# Reshaping a minibinder, one side chain at a time

Our target is 4a-hydroxytetrahydrobiopterin dehydratase from Anaerolineaceae.

Target sequence: MSQWERVENVPFNDPKEGYLKTLTILPGLGMEIWKTREIANLILARKNMGDHSIQCNIMFNFNNTVSISMDSEVDDERTLDELASKILAAISG

Starting binder, 63 residues: SRRAISRLRRAFIATMAGLPPEEDEEAGSEEERERERRYREPVLRLVIAYHAVMQALLAAAAQ

The predicted pose of the binder on its target:
Amino acid sequence: MSQWERVENVPFNDPKEGYLKTLTILPGLGMEIWKTREIANLILARKNMGDHSIQCNIMFNFNNTVSISMDSEVDDERTLDELASKILAAISG
Amino acid sequence: SRRAISRLRRAFIATMAGLPPEEDEEAGSEEERERERRYREPVLRLVIAYHAVMQALLAAAAQ
């Protein structure tokens, strides 16, 4: 089981803006959104890797940051970091 | 510490993810749905505010 977590600054004063933008970004990155908790600006997503999936939690915080965590039983931390970096680049782009 | 911050965040996410479907349950009576809405949202906002405060305090203590 590999776990990966990062908290990064984002250009959103209102965390709902980041939440809404991310909902539109994730499908283009090949990720499936399977649960949302809008009251907490939280998105639960996964990326299907064929024989397994990467679980990804994205939450926009009230201090202009985003928390991204990823869990995989198979993938190493480098793979998780690359996916998270793509998500962060798209969010901030 | 960073482990405490991460543990708190993961616990909060697990709590939010485990809540009942927000408005998908069609079987409940109107009285049950109103009661759920009346109590659920304020409690959730308090939990969210508590989590935000605890994250800030733990981050300050980690410096």

Every structure and every effect on binding we discuss is a computer prediction, not a measurement.

## Round 1: H51→Q

We build H51→Q from the starting design, our first parent, and it is predicted to be by far the stronger binder. In the binder's second helix, the histidine only grazes target M59. Glutamine hydrogen-bonds to target N61 and the backbone of F62, and rests against both loop residues. Its flexible amide, both donor and acceptor, probably suits this polar edge. The pose also shifts, bringing binder R9 to target S69 and changing which binder residues touch target I39. This variant becomes the parent.

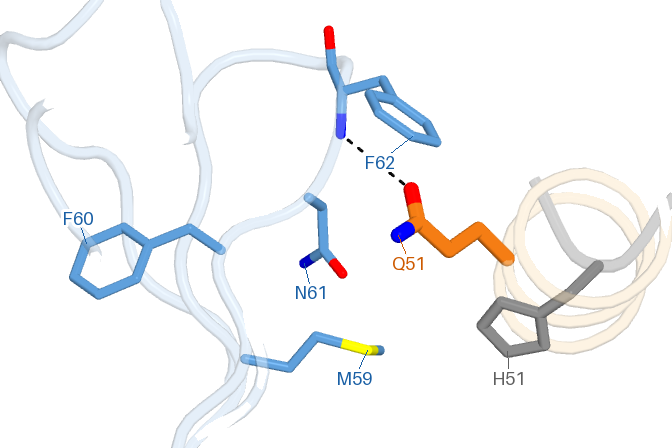
H51→Q beside target M59, N61 and F62, with the old side chain gray, the new one orange and target residues blue. Here and below, any dashes link polar atoms that lie close in one sampled model; the text follows the consensus of the predictions, so the two can differ.

## Round 2: Q51→F

In this model, Q51→F appears to leave the binder much worse at binding the target. No reliable pose emerges, so we have no new contacts to inspect. Phenylalanine cannot make glutamine's hydrogen bonds to the target loop, and its ring may be too bulky here. We keep Q51.

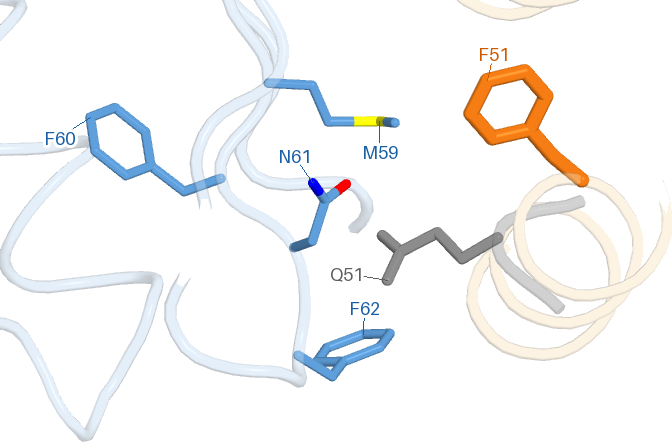
Q51→F laid onto the parent's pose, near target M59, N61 and F62.

## Round 3: M16→Q

With M16→Q, predicted engagement of the target falls far below the parent's. Methionine, in the first helix, lies against target A40 and L42 while its backbone hydrogen-bonds to R37. Glutamine keeps the backbone bond and the L42 contact, and even adds a hydrogen bond to R37, but it loses A40. Elsewhere, binder E22 gains a salt bridge to target R37, while binder Q51 loses its bond to target N61. New polar contacts seem a poor exchange for covering a hydrophobic patch, and M16 stays.

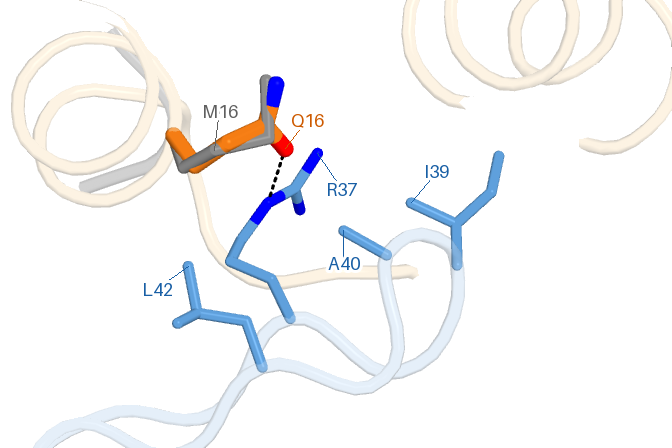
M16→Q among target R37, I39, A40 and L42.

## Round 4: Q51→K

The Q51→K variant comes out as a weaker predicted binder than its parent. Lysine still leans on target F62, but the hydrogen bonds to N61 and the F62 backbone disappear, as does the salt bridge from binder R10 to target D71. Lysine's charged tip can only donate hydrogen bonds, so it is probably a poor stand-in for an amide. The parent is unchanged.

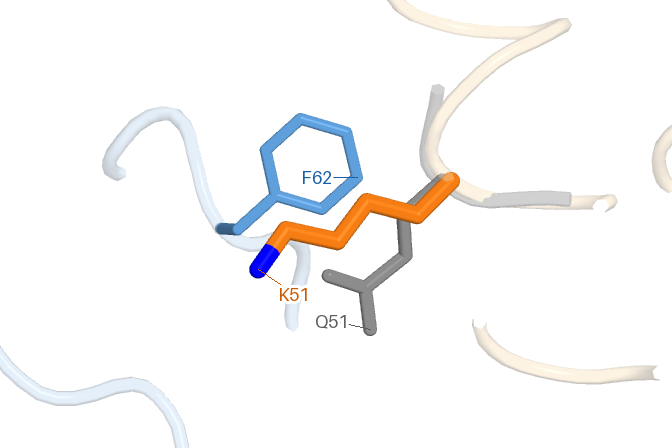
Q51→K next to target F62, with the old binder laid onto the new pose.

## Round 5: F12→M

F12→M appears to make the modelled binder far worse at holding the target. The phenylalanine, in the first helix, sits against target M59, whereas methionine finds no lasting contact. Binder R9 also lets go of target S69, and binder M16 loses its backbone bond to target R37. Both side chains are hydrophobic, so the ring's breadth and rigidity are likely what matter. We retain F12.

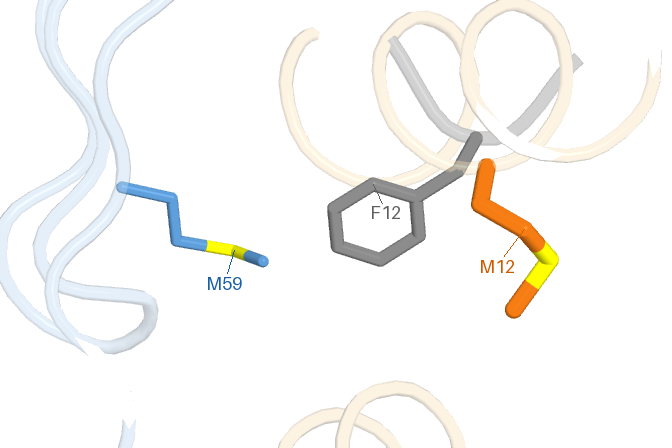
F12→M alongside target M59.

## Round 6: E22→L

For E22→L, computed engagement is comparable to the parent's. This glutamate, in the binder's loop, hydrogen-bonds to the backbone of target E38 but also sits near that residue's negative charge. Leucine gives up both the bond and the repulsion, and touches target I39 instead. Binder R9 loses target S69 as well. The gains and losses may simply cancel, and we stay with E22.

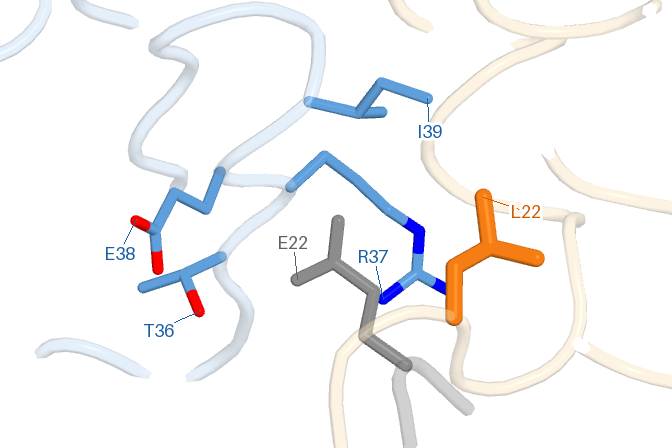
E22→L near target R37, E38 and I39.

## Round 7: L44→F

Next we build L44→F, which is predicted to be much the weaker binder. In the parent, this second-helix leucine nestles against target I39. With phenylalanine, the model cannot settle on a trustworthy complex. A larger, stiffer side chain may crowd the site or disturb the binder's own helices, though we cannot tell which. Leucine stays.

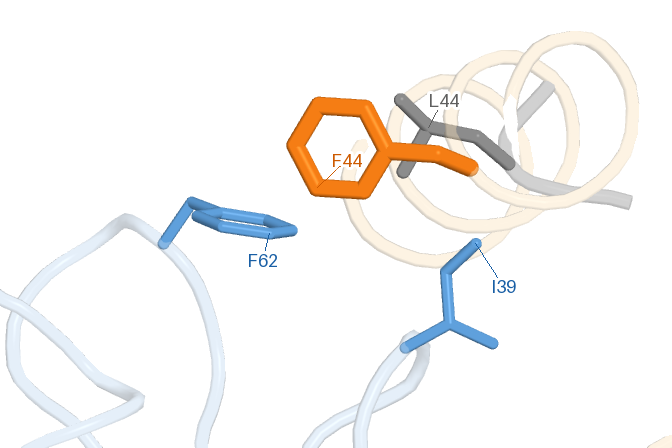
L44→F by target I39 and F62.

## Round 8: R9→I

In this model, R9→I leaves the binder far worse at binding. The arginine reaches from the first helix to touch and hydrogen-bond with target S69, on a largely polar stretch of strand. The isoleucine variant has no dependable pose. A short, branched hydrocarbon plausibly has little to offer that surface, so we keep R9.

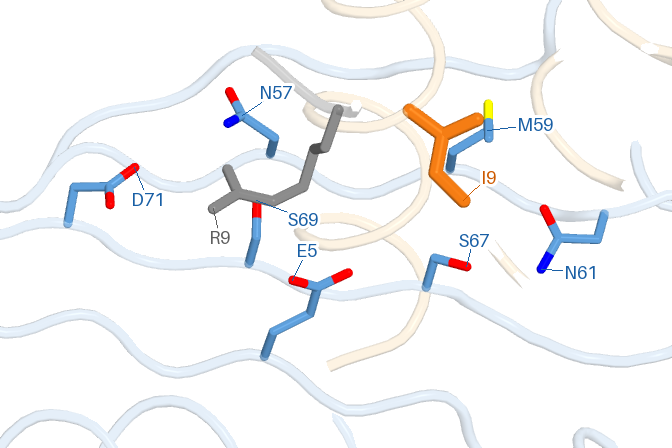
R9→I laid onto the parent's pose, facing target E5, N57, M59, S69 and D71.

## Round 9: R9→H

The predicted effect of R9→H is to leave engagement about where it was. Histidine preserves the hydrogen bond to target S69, though it no longer packs there, and binder R10 picks up contact with target E5. Taken with isoleucine, this suggests that the position needs polarity more than arginine's length or full charge. With no clear gain, the parent stands.

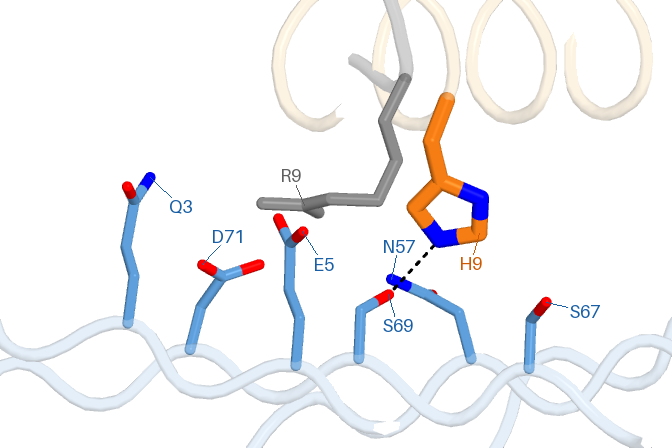
R9→H near target E5, N57, S69 and D71.

## Round 10: L58→E

The L58→E variant is the stronger predicted binder. Leucine, late in the second helix, lies against target V7, which glutamate only brushes. Binder I13 gains contact with target M59, while binder R9 loses target S69, so that hydrogen bond is apparently dispensable. Glutamate may be more comfortable at an exposed rim, but the contacts do not clearly explain the gain. We carry E58 forward.

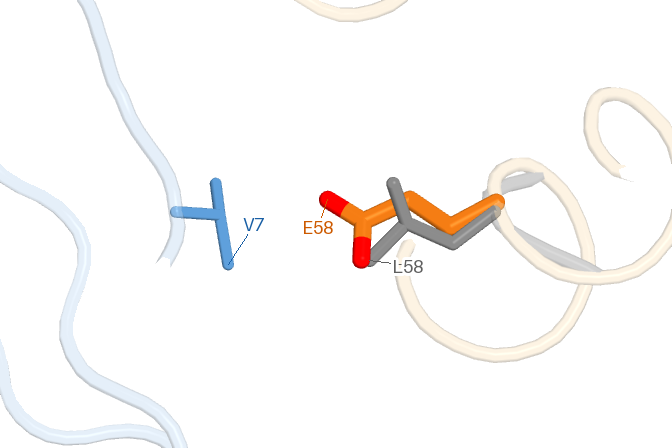
L58→E beside target V7, with the old binder laid onto the new pose.

## Round 11: M16→I

M16→I appears to leave the modelled binder no better or worse at binding. Isoleucine keeps methionine's backbone bond to target R37 and its contacts with A40 and L42, and it also rests on R37. Compare that with glutamine: this patch seems to ask for a hydrophobic side chain while allowing some freedom of shape. We continue with M16.

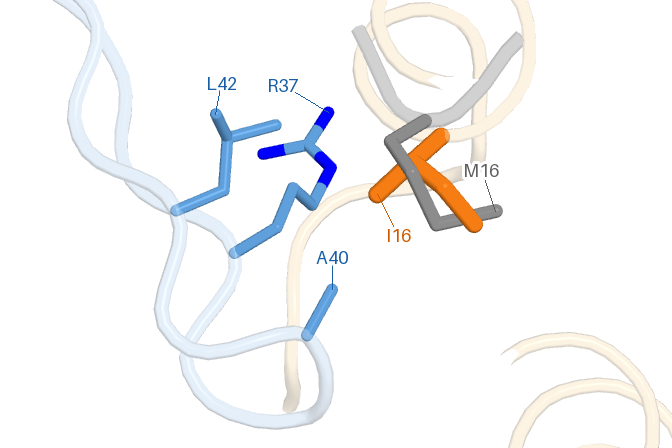
M16→I against target R37, A40 and L42.

## Round 12: P42→A

With P42→A, predicted engagement improves on the parent's. Neither residue makes sustained contact with the target, so the interface gives us no explanation. But this position lies within the binder's second helix, where proline interrupts backbone hydrogen bonding and alanine fits readily. A more regular helix may better support the neighbours that do meet the target. This is our new parent.

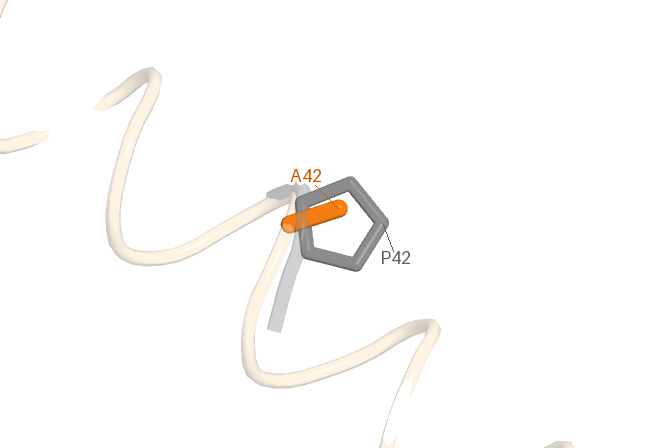
P42→A, with no target residue close enough to draw.

## Round 13: E34→R

The E34→R variant is predicted to bind neither more strongly nor more weakly than the parent. We have reversed a charge on the second helix, yet neither side chain holds on to the target. The position probably faces solvent, where either charge is at home. E34 remains.

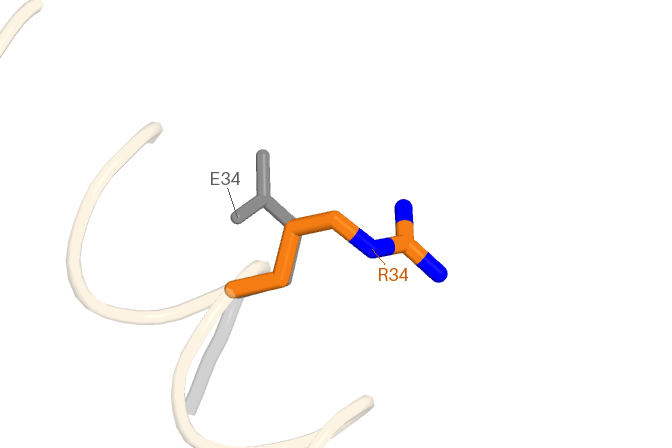
E34→R, with no target residue within drawing distance.

## Round 14: Q55→L

In this model, Q55→L makes the binder no better or worse at binding. Glutamine, in the second helix, rests on target N63, and leucine scarcely reaches it. Binder E22 also moves near the like charge of target E38. The N63 contact appears to be peripheral, and we leave Q55 in place.

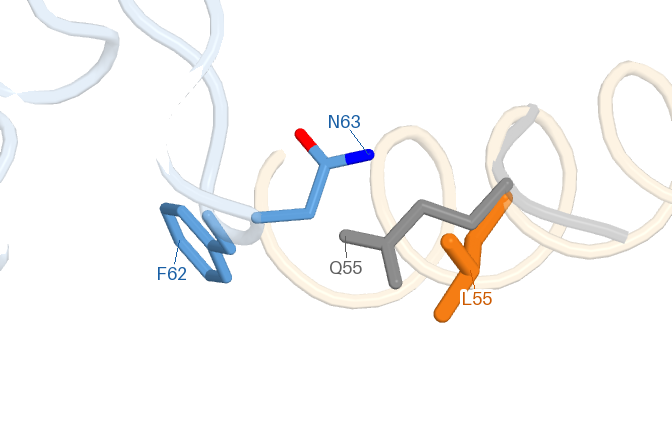
Q55→L near target F62 and N63.

## Round 15: Q51→K

We return to Q51→K, now on a parent carrying E58 and A42, and computed engagement drops sharply. Glutamine still hydrogen-bonds to target N61 and the F62 backbone in this parent, while the lysine variant yields no credible pose. The penalty is larger than in round 4, but both backgrounds point toward the neutral amide. Q51 stays.

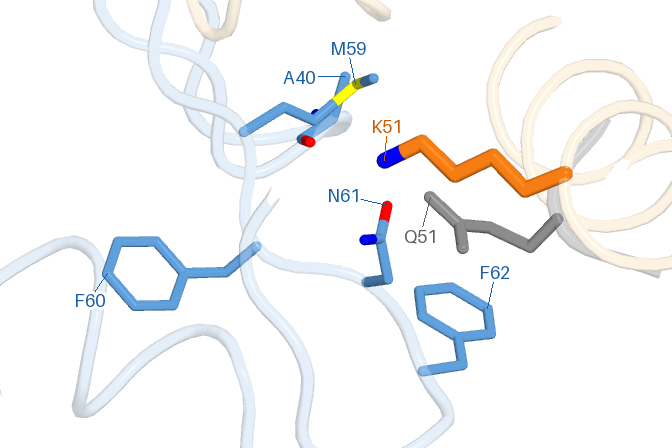
Q51→K laid onto the parent's pose, near target M59, N61 and F62.

## Round 16: R40→L

The R40→L variant is predicted to be a far weaker binder. This second-helix arginine only skims target I39, yet with leucine the model finds no convincing complex. So faint a contact hardly explains the loss. Arginine may help support the binder's own structure, or its charge may matter near target E38, but both are guesses. We keep R40.

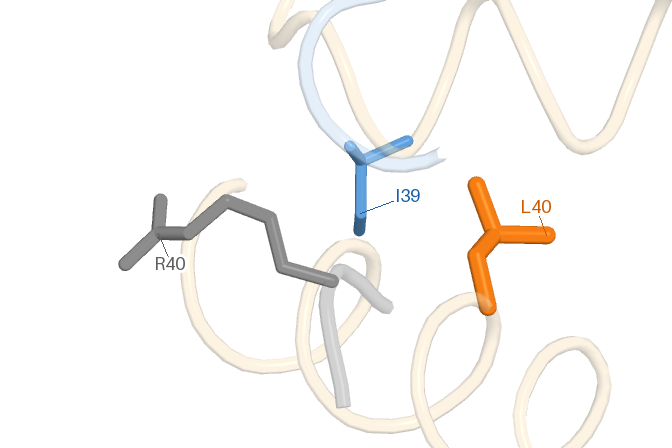
R40→L laid onto the parent's pose, beside target I39.

## Round 17: E25→P

E25→P appears to leave the modelled binder better at binding the target. Neither side chain at this loop position makes a lasting target contact. Nearby, however, binder E22 now lies against target R37 and hydrogen-bonds to the backbone of E38, despite approaching its negative charge. Proline restricts the backbone, so it may hold the loop in a useful shape. Removing an acidic residue could also help. We adopt P25.

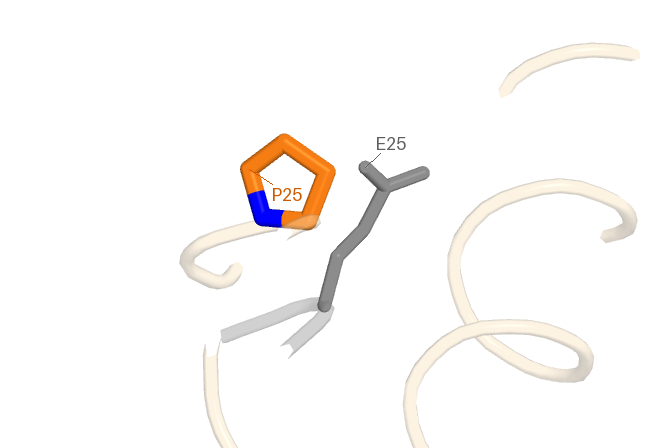
E25→P, with no target residue near enough to show.

## Round 18: M16→D

For M16→D, predicted engagement is greatly reduced from the parent's. Methionine covers target A40 and L42, and the aspartate variant has no reliable pose. Target K35 and R37 might look like partners for a negative charge, but a short, charged side chain is probably ill suited to the hydrophobic patch beside them. That fits what we see with glutamine and isoleucine. M16 stays.

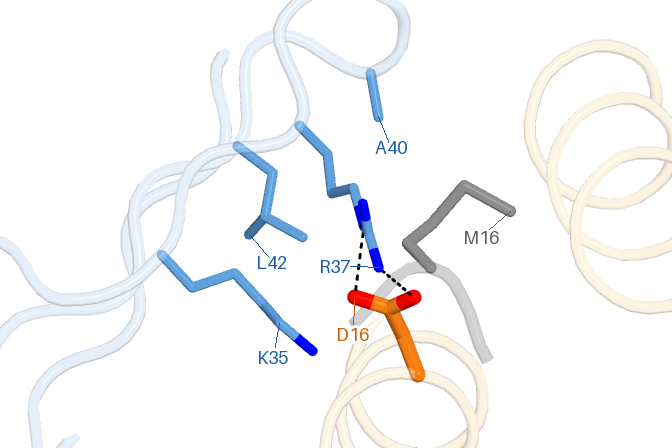
M16→D near target K35, R37, A40 and L42.

## What this target asks of a binder

Our best design comes from round 17 and carries H51→Q, L58→E, P42→A and E25→P. It has a confidently modelled interface and is predicted to bind far better than the starting design.

Final binder: SRRAISRLRRAFIATMAGLPPEEDPEAGSEEERERERRYREAVLRLVIAYQAVMQALEAAAAQ

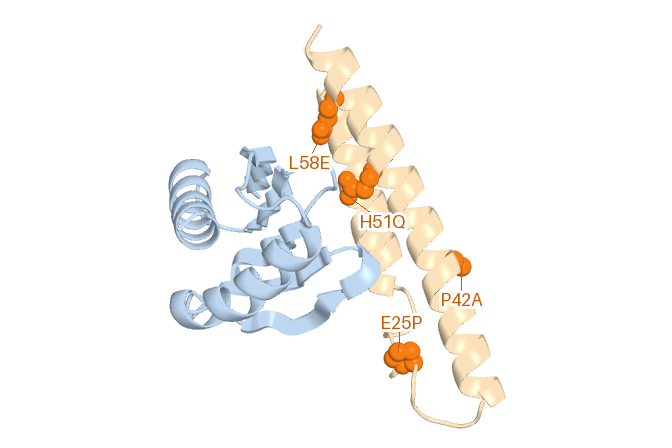
The whole final complex, with the target pale blue, the binder pale orange and side chains that differ from the start as orange spheres.

The predictions favor a hydrophobic centre with well-matched polar edges. On the first helix, binder F12, I13 and M16 together cover target M59, L42 and A40. Position 12 does better with its aromatic ring than with methionine, and position 16 accepts methionine or isoleucine. On the second helix, binder R40, V43, L44 and V47 gather around target I39, while V47 and I48 meet target F62. Of these, we have tested R40 and L44, and both are best left alone.

At one edge, the predictions favor glutamine at binder position 51, hydrogen-bonding to target N61 and the F62 backbone, over histidine, lysine or phenylalanine. At another, they favor a polar residue at position 9, either arginine or histidine. In the final model, binder R9 and R10 form salt bridges with target E5, and R10 also pairs with target D71. The binder's backbone at positions 16, 17 and 19 hydrogen-bonds to target R37.

Away from the main contacts, the predictions favor proline at loop position 25, alanine at helical position 42 and glutamate at position 58, while positions 22, 34 and 55 tolerate the substitutions we have seen. They steer us away from a polar side chain at 16, a bulky ring at 44 or 51, and a purely hydrophobic replacement for the arginine at 9 or 40.